Interviewer: The target is a TIGR01244 family phosphatase from Cellvibrionales, possibly just one domain of it.

Target sequence: MIYLFVREQELAMTTNPIMHLTEKVSVMGQVSPEQIAALKAEGFTTVMCNRPDHEDPGQPTMDELAGACEEYGLRFVRYPLTMMNFPGDDVAGMAEEFEPETGKVLAYCRTGTRSANLWILTLAGDARLTAFAAAERYGINTMSARQLG

Starting minibinder: QLLFDEEFLFKNDEEFDYFMERFYNKYIEELRKSGADEEEYKKFEKRFKRFYKLLYYFWKSGDLEEFFRNF

Predicted structure:
Amino acid sequence: MIYLFVREQELAMTTNPIMHLTEKVSVMGQVSPEQIAALKAEGFTTVMCNRPDHEDPGQPTMDELAGACEEYGLRFVRYPLTMMNFPGDDVAGMAEEFEPETGKVLAYCRTGTRSANLWILTLAGDARLTAFAAAERYGINTMSARQLG
Amino acid sequence: QLLFDEEFLFKNDEEFDYFMERFYNKYIEELRKSGADEEEYKKFEKRFKRFYKLLYYFWKSGDLEEFFRNF
């Protein structure tokens, strides 16, 4: 991670709340394996990772999160997004993952921003307009979805 | 990492485009060295076009630091 970028902003990210965008879709920053039990207890049945491994020192790997999800019976979806590949090559597939038959989905990346913008791009018409408002209520920067949507 | 170091060097659209051209050419060469097929090149072209659009927008709006931080 680049010195200036990391130093100035990482301190602001010490709190990692769940941002509930709809009754069934939530986003947040990096999830730890220790949090999976609580997510299960809250009714989440799917965890989607939108963060490639090794973005920051000490970052839990997707394999570690997948192991924790398997232990508690949650589905783990791997859909890593970078500046170069956003919104990925299978937005339609992710649209289905954001609509689980039962339970709720939590998508995460470093801060939740990639995950929220991906979710917005899975929607169309009035649903997308409503999704923008939901994300912006949390102060999420939605311009990636606006520029590519 | 390299992108973060150079984000503060763009003084105008010409410098931005020069940087993006160098970045593009570097990745095209890596694709060539890896033996990429036509579908991999098409995928890269589509991704790079999107990346250019997002980076330009965030740079012009003064949000480039947030783009790298929160992405």

All structures and effects on binding here are computed predictions, not measurements.

What happens with the first mutant, Y57L+E66V?

Designer: It is expected to be a much weaker binder. In the starting design, Tyr57 rests against the target's Met143 and Gln147, and Glu66 hydrogen-bonds to the target's Asn141. Valine's side chain cannot make that bond, and leucine has less reach than tyrosine. The mutant cannot be placed reliably, and either swap could be responsible.

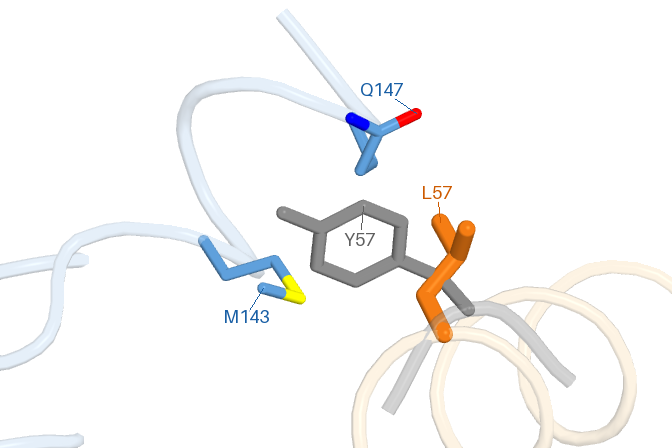
Y57L beside the target's Met143 and Gln147, with the old side chain gray, the new one orange and target residues blue. Each close-up shows one of several predicted models, with close polar atoms joined by dashes; only those that persist from model to model count as bonds in the text.

Interviewer: What about N25D?

Designer: This is predicted to be beneficial, and it becomes the current lead. The contacts don't explain why: neither side chain at this first-helix position consistently touches the target, and some contacts elsewhere disappear, including the binder's Tyr57 with the target's Met143.

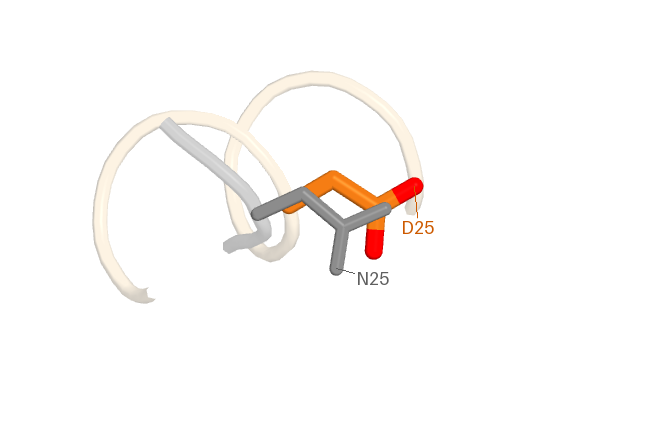
N25D, with no target residue near enough to be drawn.

Interviewer: And F51L+F58N, in the second helix?

Designer: The pair is expected to help and joins the current lead. Leu51 keeps the old ring's hydrophobic contacts with the target's Met83 and Met84. Phe58 only leans on the target's Asn141 and Met143, whereas Asn58 hydrogen-bonds to Asn141 while still touching Met143. The binder's Tyr57 also regains Met143, though Glu66 sits less snugly against Asn141. Matching one amide with another plausibly helps, but the swaps share the credit.

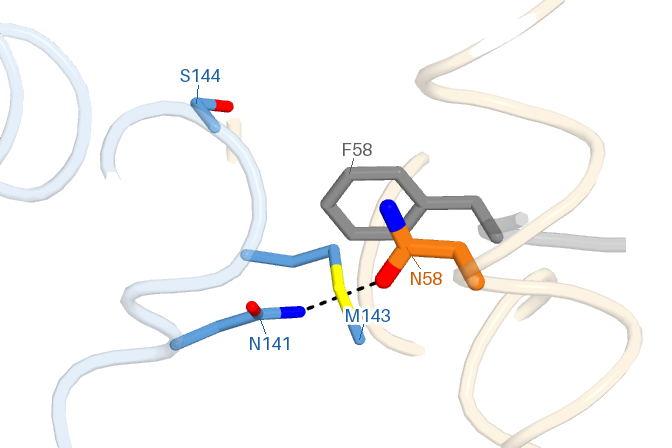
F58N with the target's Asn141, Met143 and Ser144.

Interviewer: How does L51E+N58H fare?

Designer: By the model, it is far less likely to bind, and no dependable arrangement emerges. Glutamate would bring a charge to where Leu51 meets the target's greasy Met83 and Met84. Histidine might also be too bulky to reproduce the bond from the binder's Asn58 to the target's Asn141.

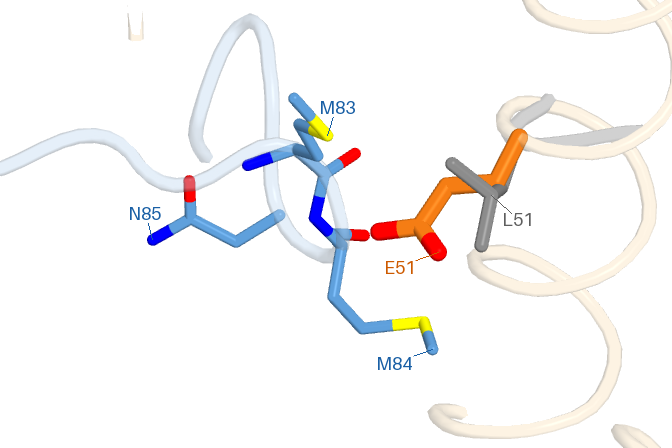
L51E near the target's Met83, Met84 and Asn85, with the mutant overlaid on the earlier design's pose.

Interviewer: What does N58D+E66S do?

Designer: It is predicted to diminish binding sharply, leaving the complex uncertain. Both original residues hydrogen-bond to the target's Asn141. Aspartate resembles asparagine in shape but cannot donate a hydrogen bond, and serine is much shorter than glutamate, so both links may suffer.

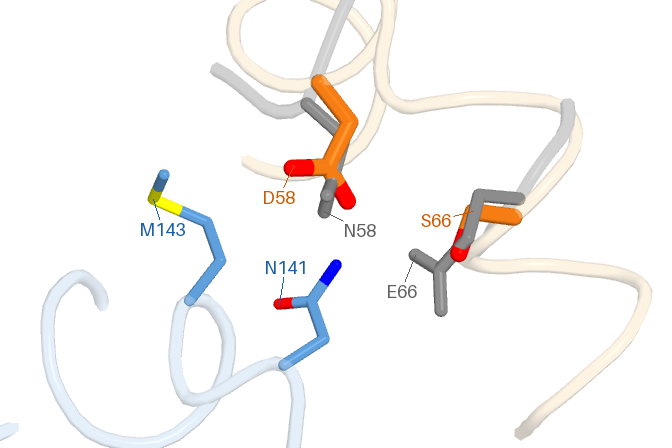
N58D+E66S with the target's Asn141 and Met143.

Interviewer: And F71I, at the binder's last residue?

Designer: That is expected to hurt badly. Phe71 nestles among the target's Thr82, Met83, Phe86 and Arg114, while its backbone hydrogen-bonds to Arg110 and Arg114. With isoleucine, the model finds no convincing fit. I infer that this site needs a broad, flat ring, and that being hydrophobic is not enough.

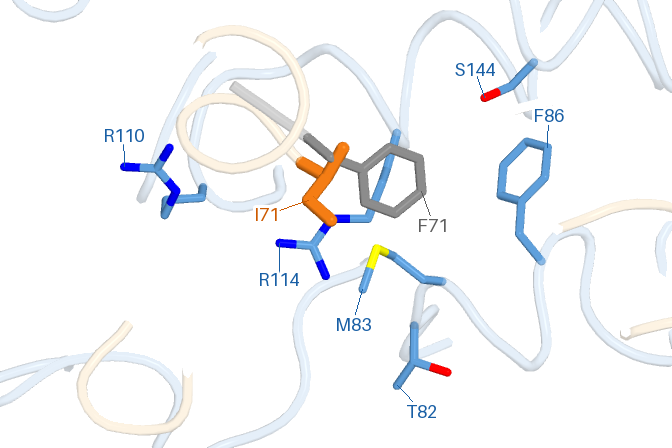
F71I among the target's Thr82, Met83, Phe86, Arg110 and Arg114.

Interviewer: How about F67P?

Designer: The prediction is strongly deleterious, with no trustworthy placement. Phe67 lies against the target's Met83. Proline removes that ring and lacks the backbone hydrogen a helix relies on, so it may also distort the third helix, which leads into the binder's terminal contacts.

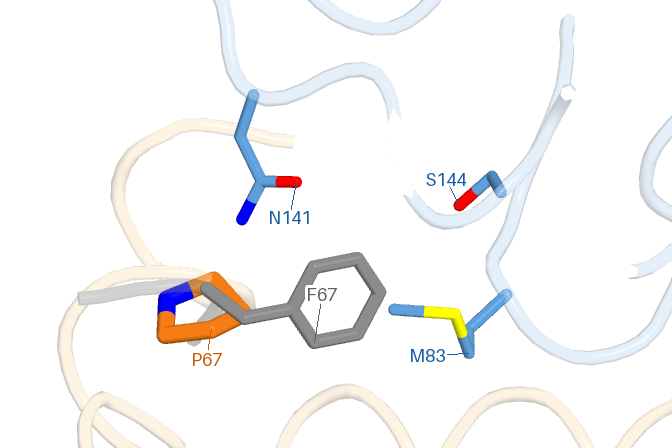
F67P with the target's Met83, Asn141 and Ser144.

Interviewer: What comes of Y57Q+F71L?

Designer: A far weaker binder is expected, and its position on the target is unresolved. The swaps remove the ring facing the target's Met143 and Gln147 along with the ring beside its Phe86 and Arg114. This mutant cannot separate the two losses.

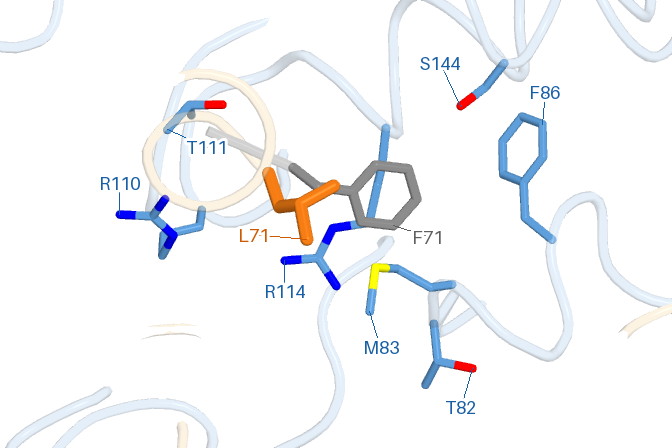
F71L surrounded by target residues including Thr82, Met83, Phe86 and Arg114.

Interviewer: And L51I?

Designer: It is predicted to diminish binding greatly. Leu51 touches both Met83 and Met84 on the target, while Ile51 reaches only Met84. Isoleucine has the same atoms but branches closer to the backbone, which suggests that shape matters for reaching Met83.

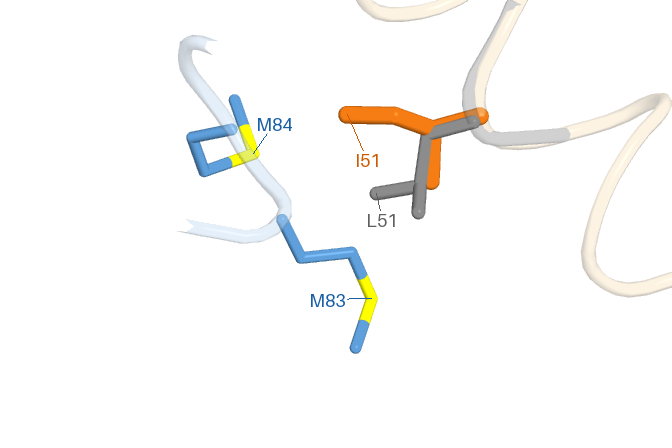
L51I with the target's Met83 and Met84, the old binder overlaid on the new pose.

Interviewer: What is the call on K43R+R50V?

Designer: The model makes it less likely to bind. Lys43 only grazes the target's Asp89, and Arg43 finds no lasting partner. Arg50 spans the target's Pro87 and Leu148, but Val50 keeps only Leu148. Arginine's long stem may serve as a hydrophobic bridge, though its role isn't isolated here.

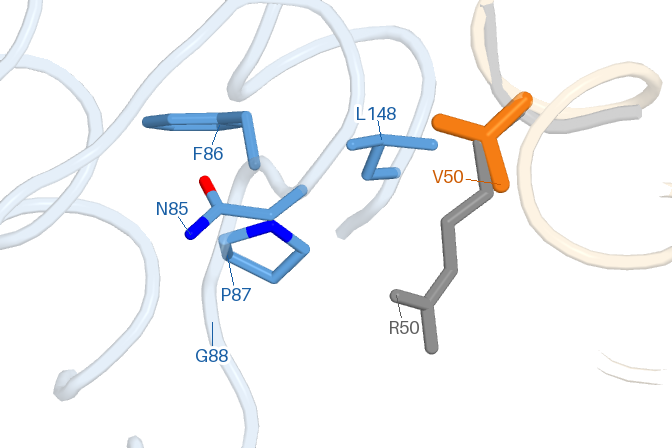
R50V near target residues including Phe86, Pro87 and Leu148.

Interviewer: How does L3Y+R47Q turn out?

Designer: It is expected to be a stronger binder, so both swaps enter the current lead. Binder position 3 stays clear of the target. Arg47 touches the target's Met84 and Asn85 and forms a salt bridge with Asp89, whereas Gln47 retains only Met84. The binder's Tyr27 also loses Met84. These losses don't explain the gain, but the salt bridge appears dispensable.

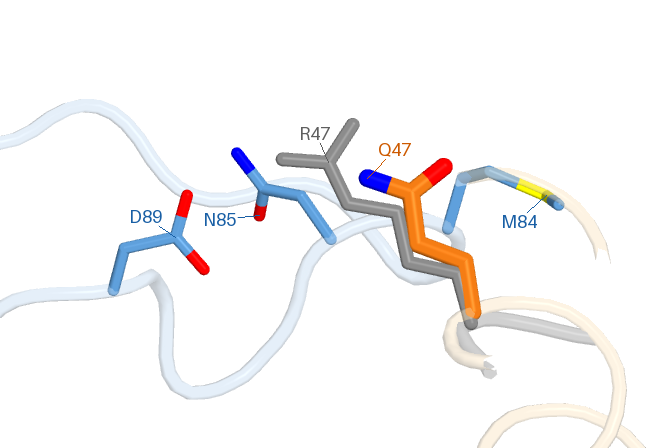
R47Q with the target's Met84, Asn85 and Asp89.

Interviewer: What about F71L by itself?

Designer: It is predicted to be highly deleterious. The ring's contacts with the target's Thr82, Met83, Phe86 and Arg114 give way to an uncertain complex. So this swap alone could account for the Y57Q+F71L result, and leucine seems to fill the site no better than isoleucine.

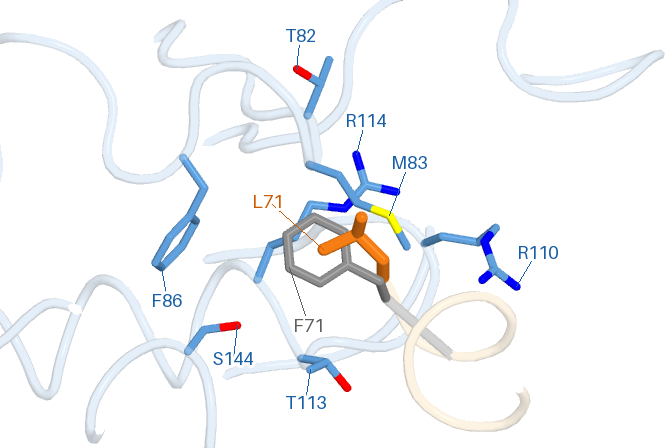
F71L near the target's Thr82, Met83, Phe86 and Arg114, with the mutant overlaid on the earlier design's pose.

Interviewer: And Y57E?

Designer: This one is expected to hurt. Glu57 still touches the target's Met143 and Gln147, but its neighbors shift. The binder's Lys43 gains a salt bridge to Asp89, Tyr27 gains Met84 and Leu54 gains Met143, while Phe23 loses Met84, Leu54 loses Leu148 and Lys53 loses its bond to Gln147's backbone. A charge probably suits the methionine surface poorly.

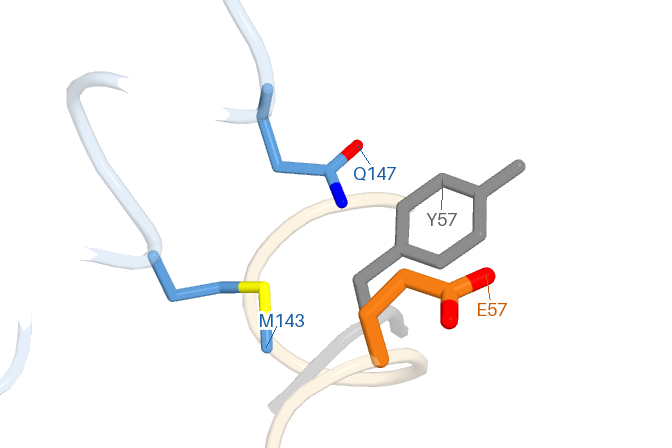
Y57E with the target's Met143 and Gln147.

Interviewer: What does K26N+L54V do?

Designer: Together they are predicted to boost binding, and both are carried into the current lead. Binder position 26 has no regular target partner before or after. Val54 touches the target's Ser144 and Leu148, just as Leu54 does. A smaller side chain may sit more comfortably, but unchanged contacts cannot tell us which swap helps.

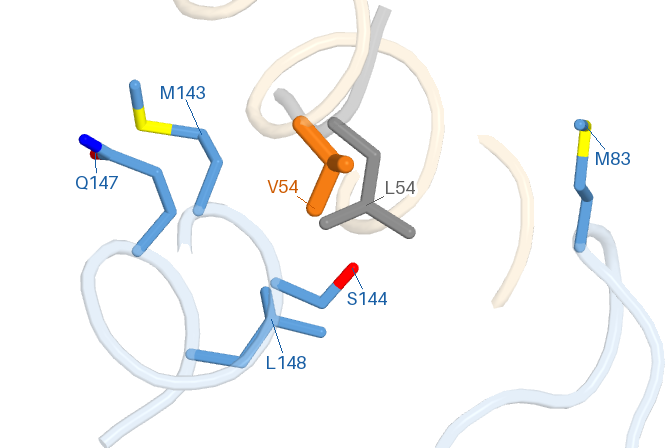
L54V among the target's Met83, Met143, Ser144, Gln147 and Leu148.

Interviewer: How about K53R+N58Y?

Designer: By the model, this mutant is much less likely to bind. Arg53 keeps lysine's hydrogen bond to the backbone of the target's Gln147 and adds one to its side chain. Tyr58 keeps the links to the target's Asn141 and Met143 and presses more closely on Asn141. The contacts leave the drop unexplained, and they show that a richer-looking interface need not fare better.

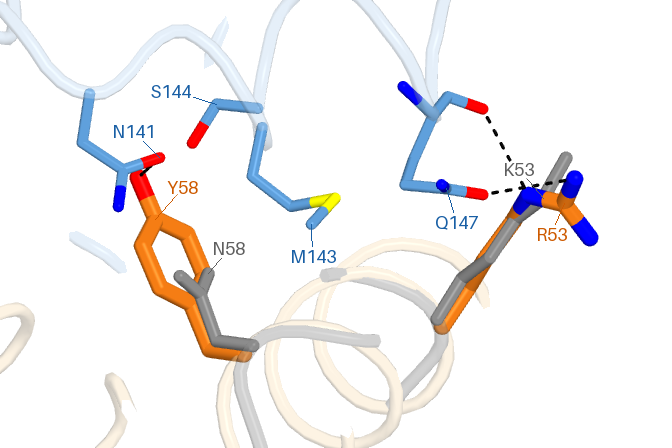
K53R+N58Y with the target's Asn141, Met143, Ser144 and Gln147.

Interviewer: And Y57M+E65D?

Designer: It is predicted to be about neutral, so the current lead stands. Met57 covers the target's Met143 and Gln147 as tyrosine does, though the binder's Lys53 no longer rests against Gln147. Neither acid at binder position 65 engages the target consistently. A long, uncharged side chain apparently can stand in for the ring at 57.

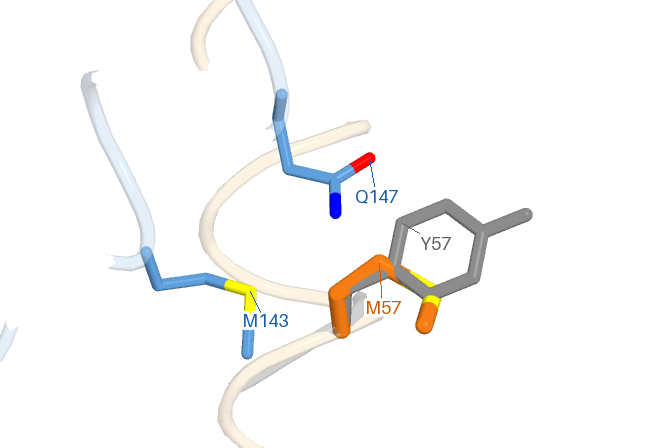
Y57M with the target's Met143 and Gln147.

Interviewer: What happens with R69K+F71M?

Designer: A weaker binder is expected. Lys69 preserves the hydrogen bond to the target's Arg110, which comes from the binder's backbone. Met71 keeps its links to the target's Met83 and Arg114 and adds a backbone bond to Arg110, but loses Thr82 and Phe86. Flexible methionine may partly imitate the ring, although the accompanying swap blurs that reading.

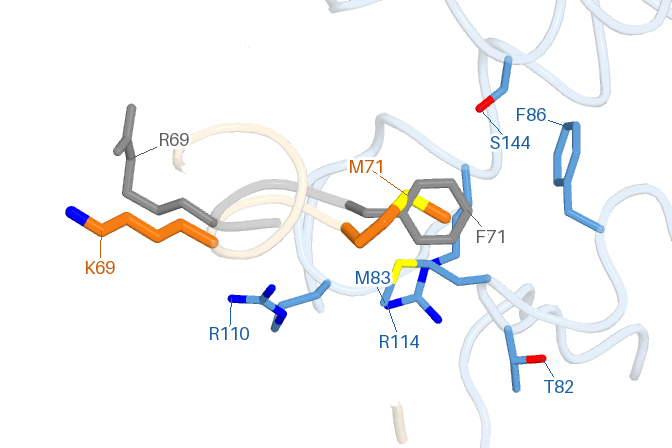
R69K+F71M with target residues including Thr82, Met83, Phe86, Arg110 and Arg114.

Interviewer: And N58W+F67L?

Designer: The pair is expected to hurt severely, and the model cannot settle on a complex. Tryptophan may crowd the spot where the binder's Asn58 meets the target's Asn141 and Met143, while leucine offers the target's Met83 less surface than Phe67. Either could contribute.

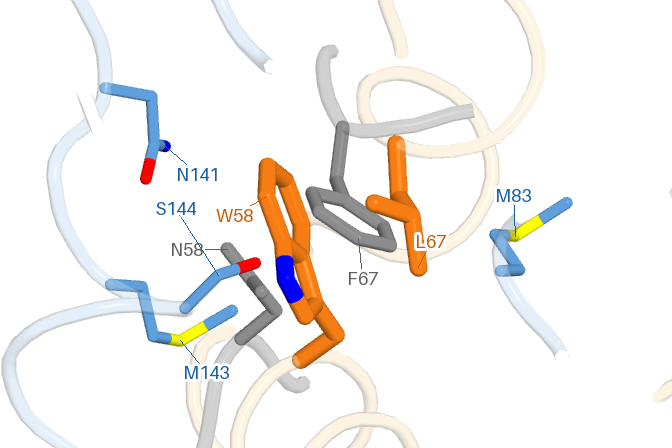
N58W+F67L with the target's Met83, Asn141, Met143 and Ser144.

Interviewer: Which design comes out best overall?

Designer: The one carrying L3Y+N25D+K26N+R47Q+F51L+L54V+F58N. It is expected to be a far stronger binder than the start, and its interface is predicted with confidence.

Final sequence: QLYFDEEFLFKNDEEFDYFMERFYDNYIEELRKSGADEEEYKKFEKQFKRLYKVLYYNWKSGDLEEFFRNF

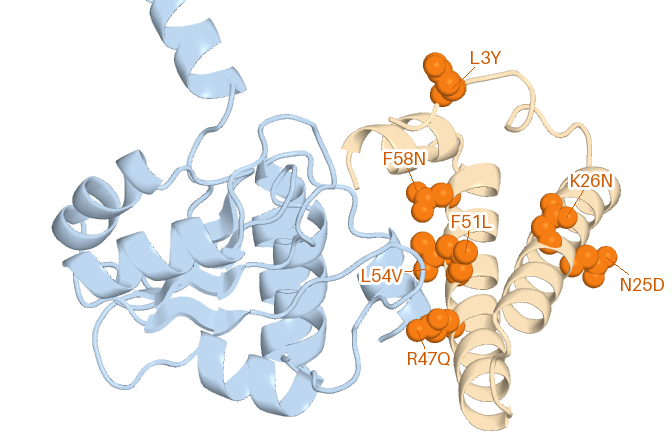
The final complex, with the target pale blue, the binder pale orange and side chains that differ from the start as orange spheres.

Interviewer: What does this target want from a binder?

Designer: The predictions favor hydrophobic cover for the target's methionine loop. The binder's Leu51, Phe67 and Phe68 gather around Met83, while Phe23, Phe44 and Gln47 meet Met84. Phe71 fits among the target's Thr82, Met83, Phe86 and Arg114, and the backbone of the binder's tail hydrogen-bonds to Arg110, Thr111 and Arg114.

Along the binder's second helix, they favor a long side chain at 50 bridging the target's Pro87 and Leu148, a compact hydrophobe at 54 against Ser144 and Leu148, and tyrosine or methionine at 57 over Met143. The binder's Lys53 bonds to the backbone of Gln147, and Asn58 and Glu66 both bond to Asn141. Much of this rests on paired swaps, so individual preferences are tentative.

The predictions argue most clearly against leucine or isoleucine at binder position 71, isoleucine at 51, proline at 67 and glutamate at 57. Paired swaps also caution against charge at 51, replacing Asn58 with a ring or an acid, and shortening Glu66. A salt bridge to the target's Asp89 appears optional, while a close fit around Met83 appears central.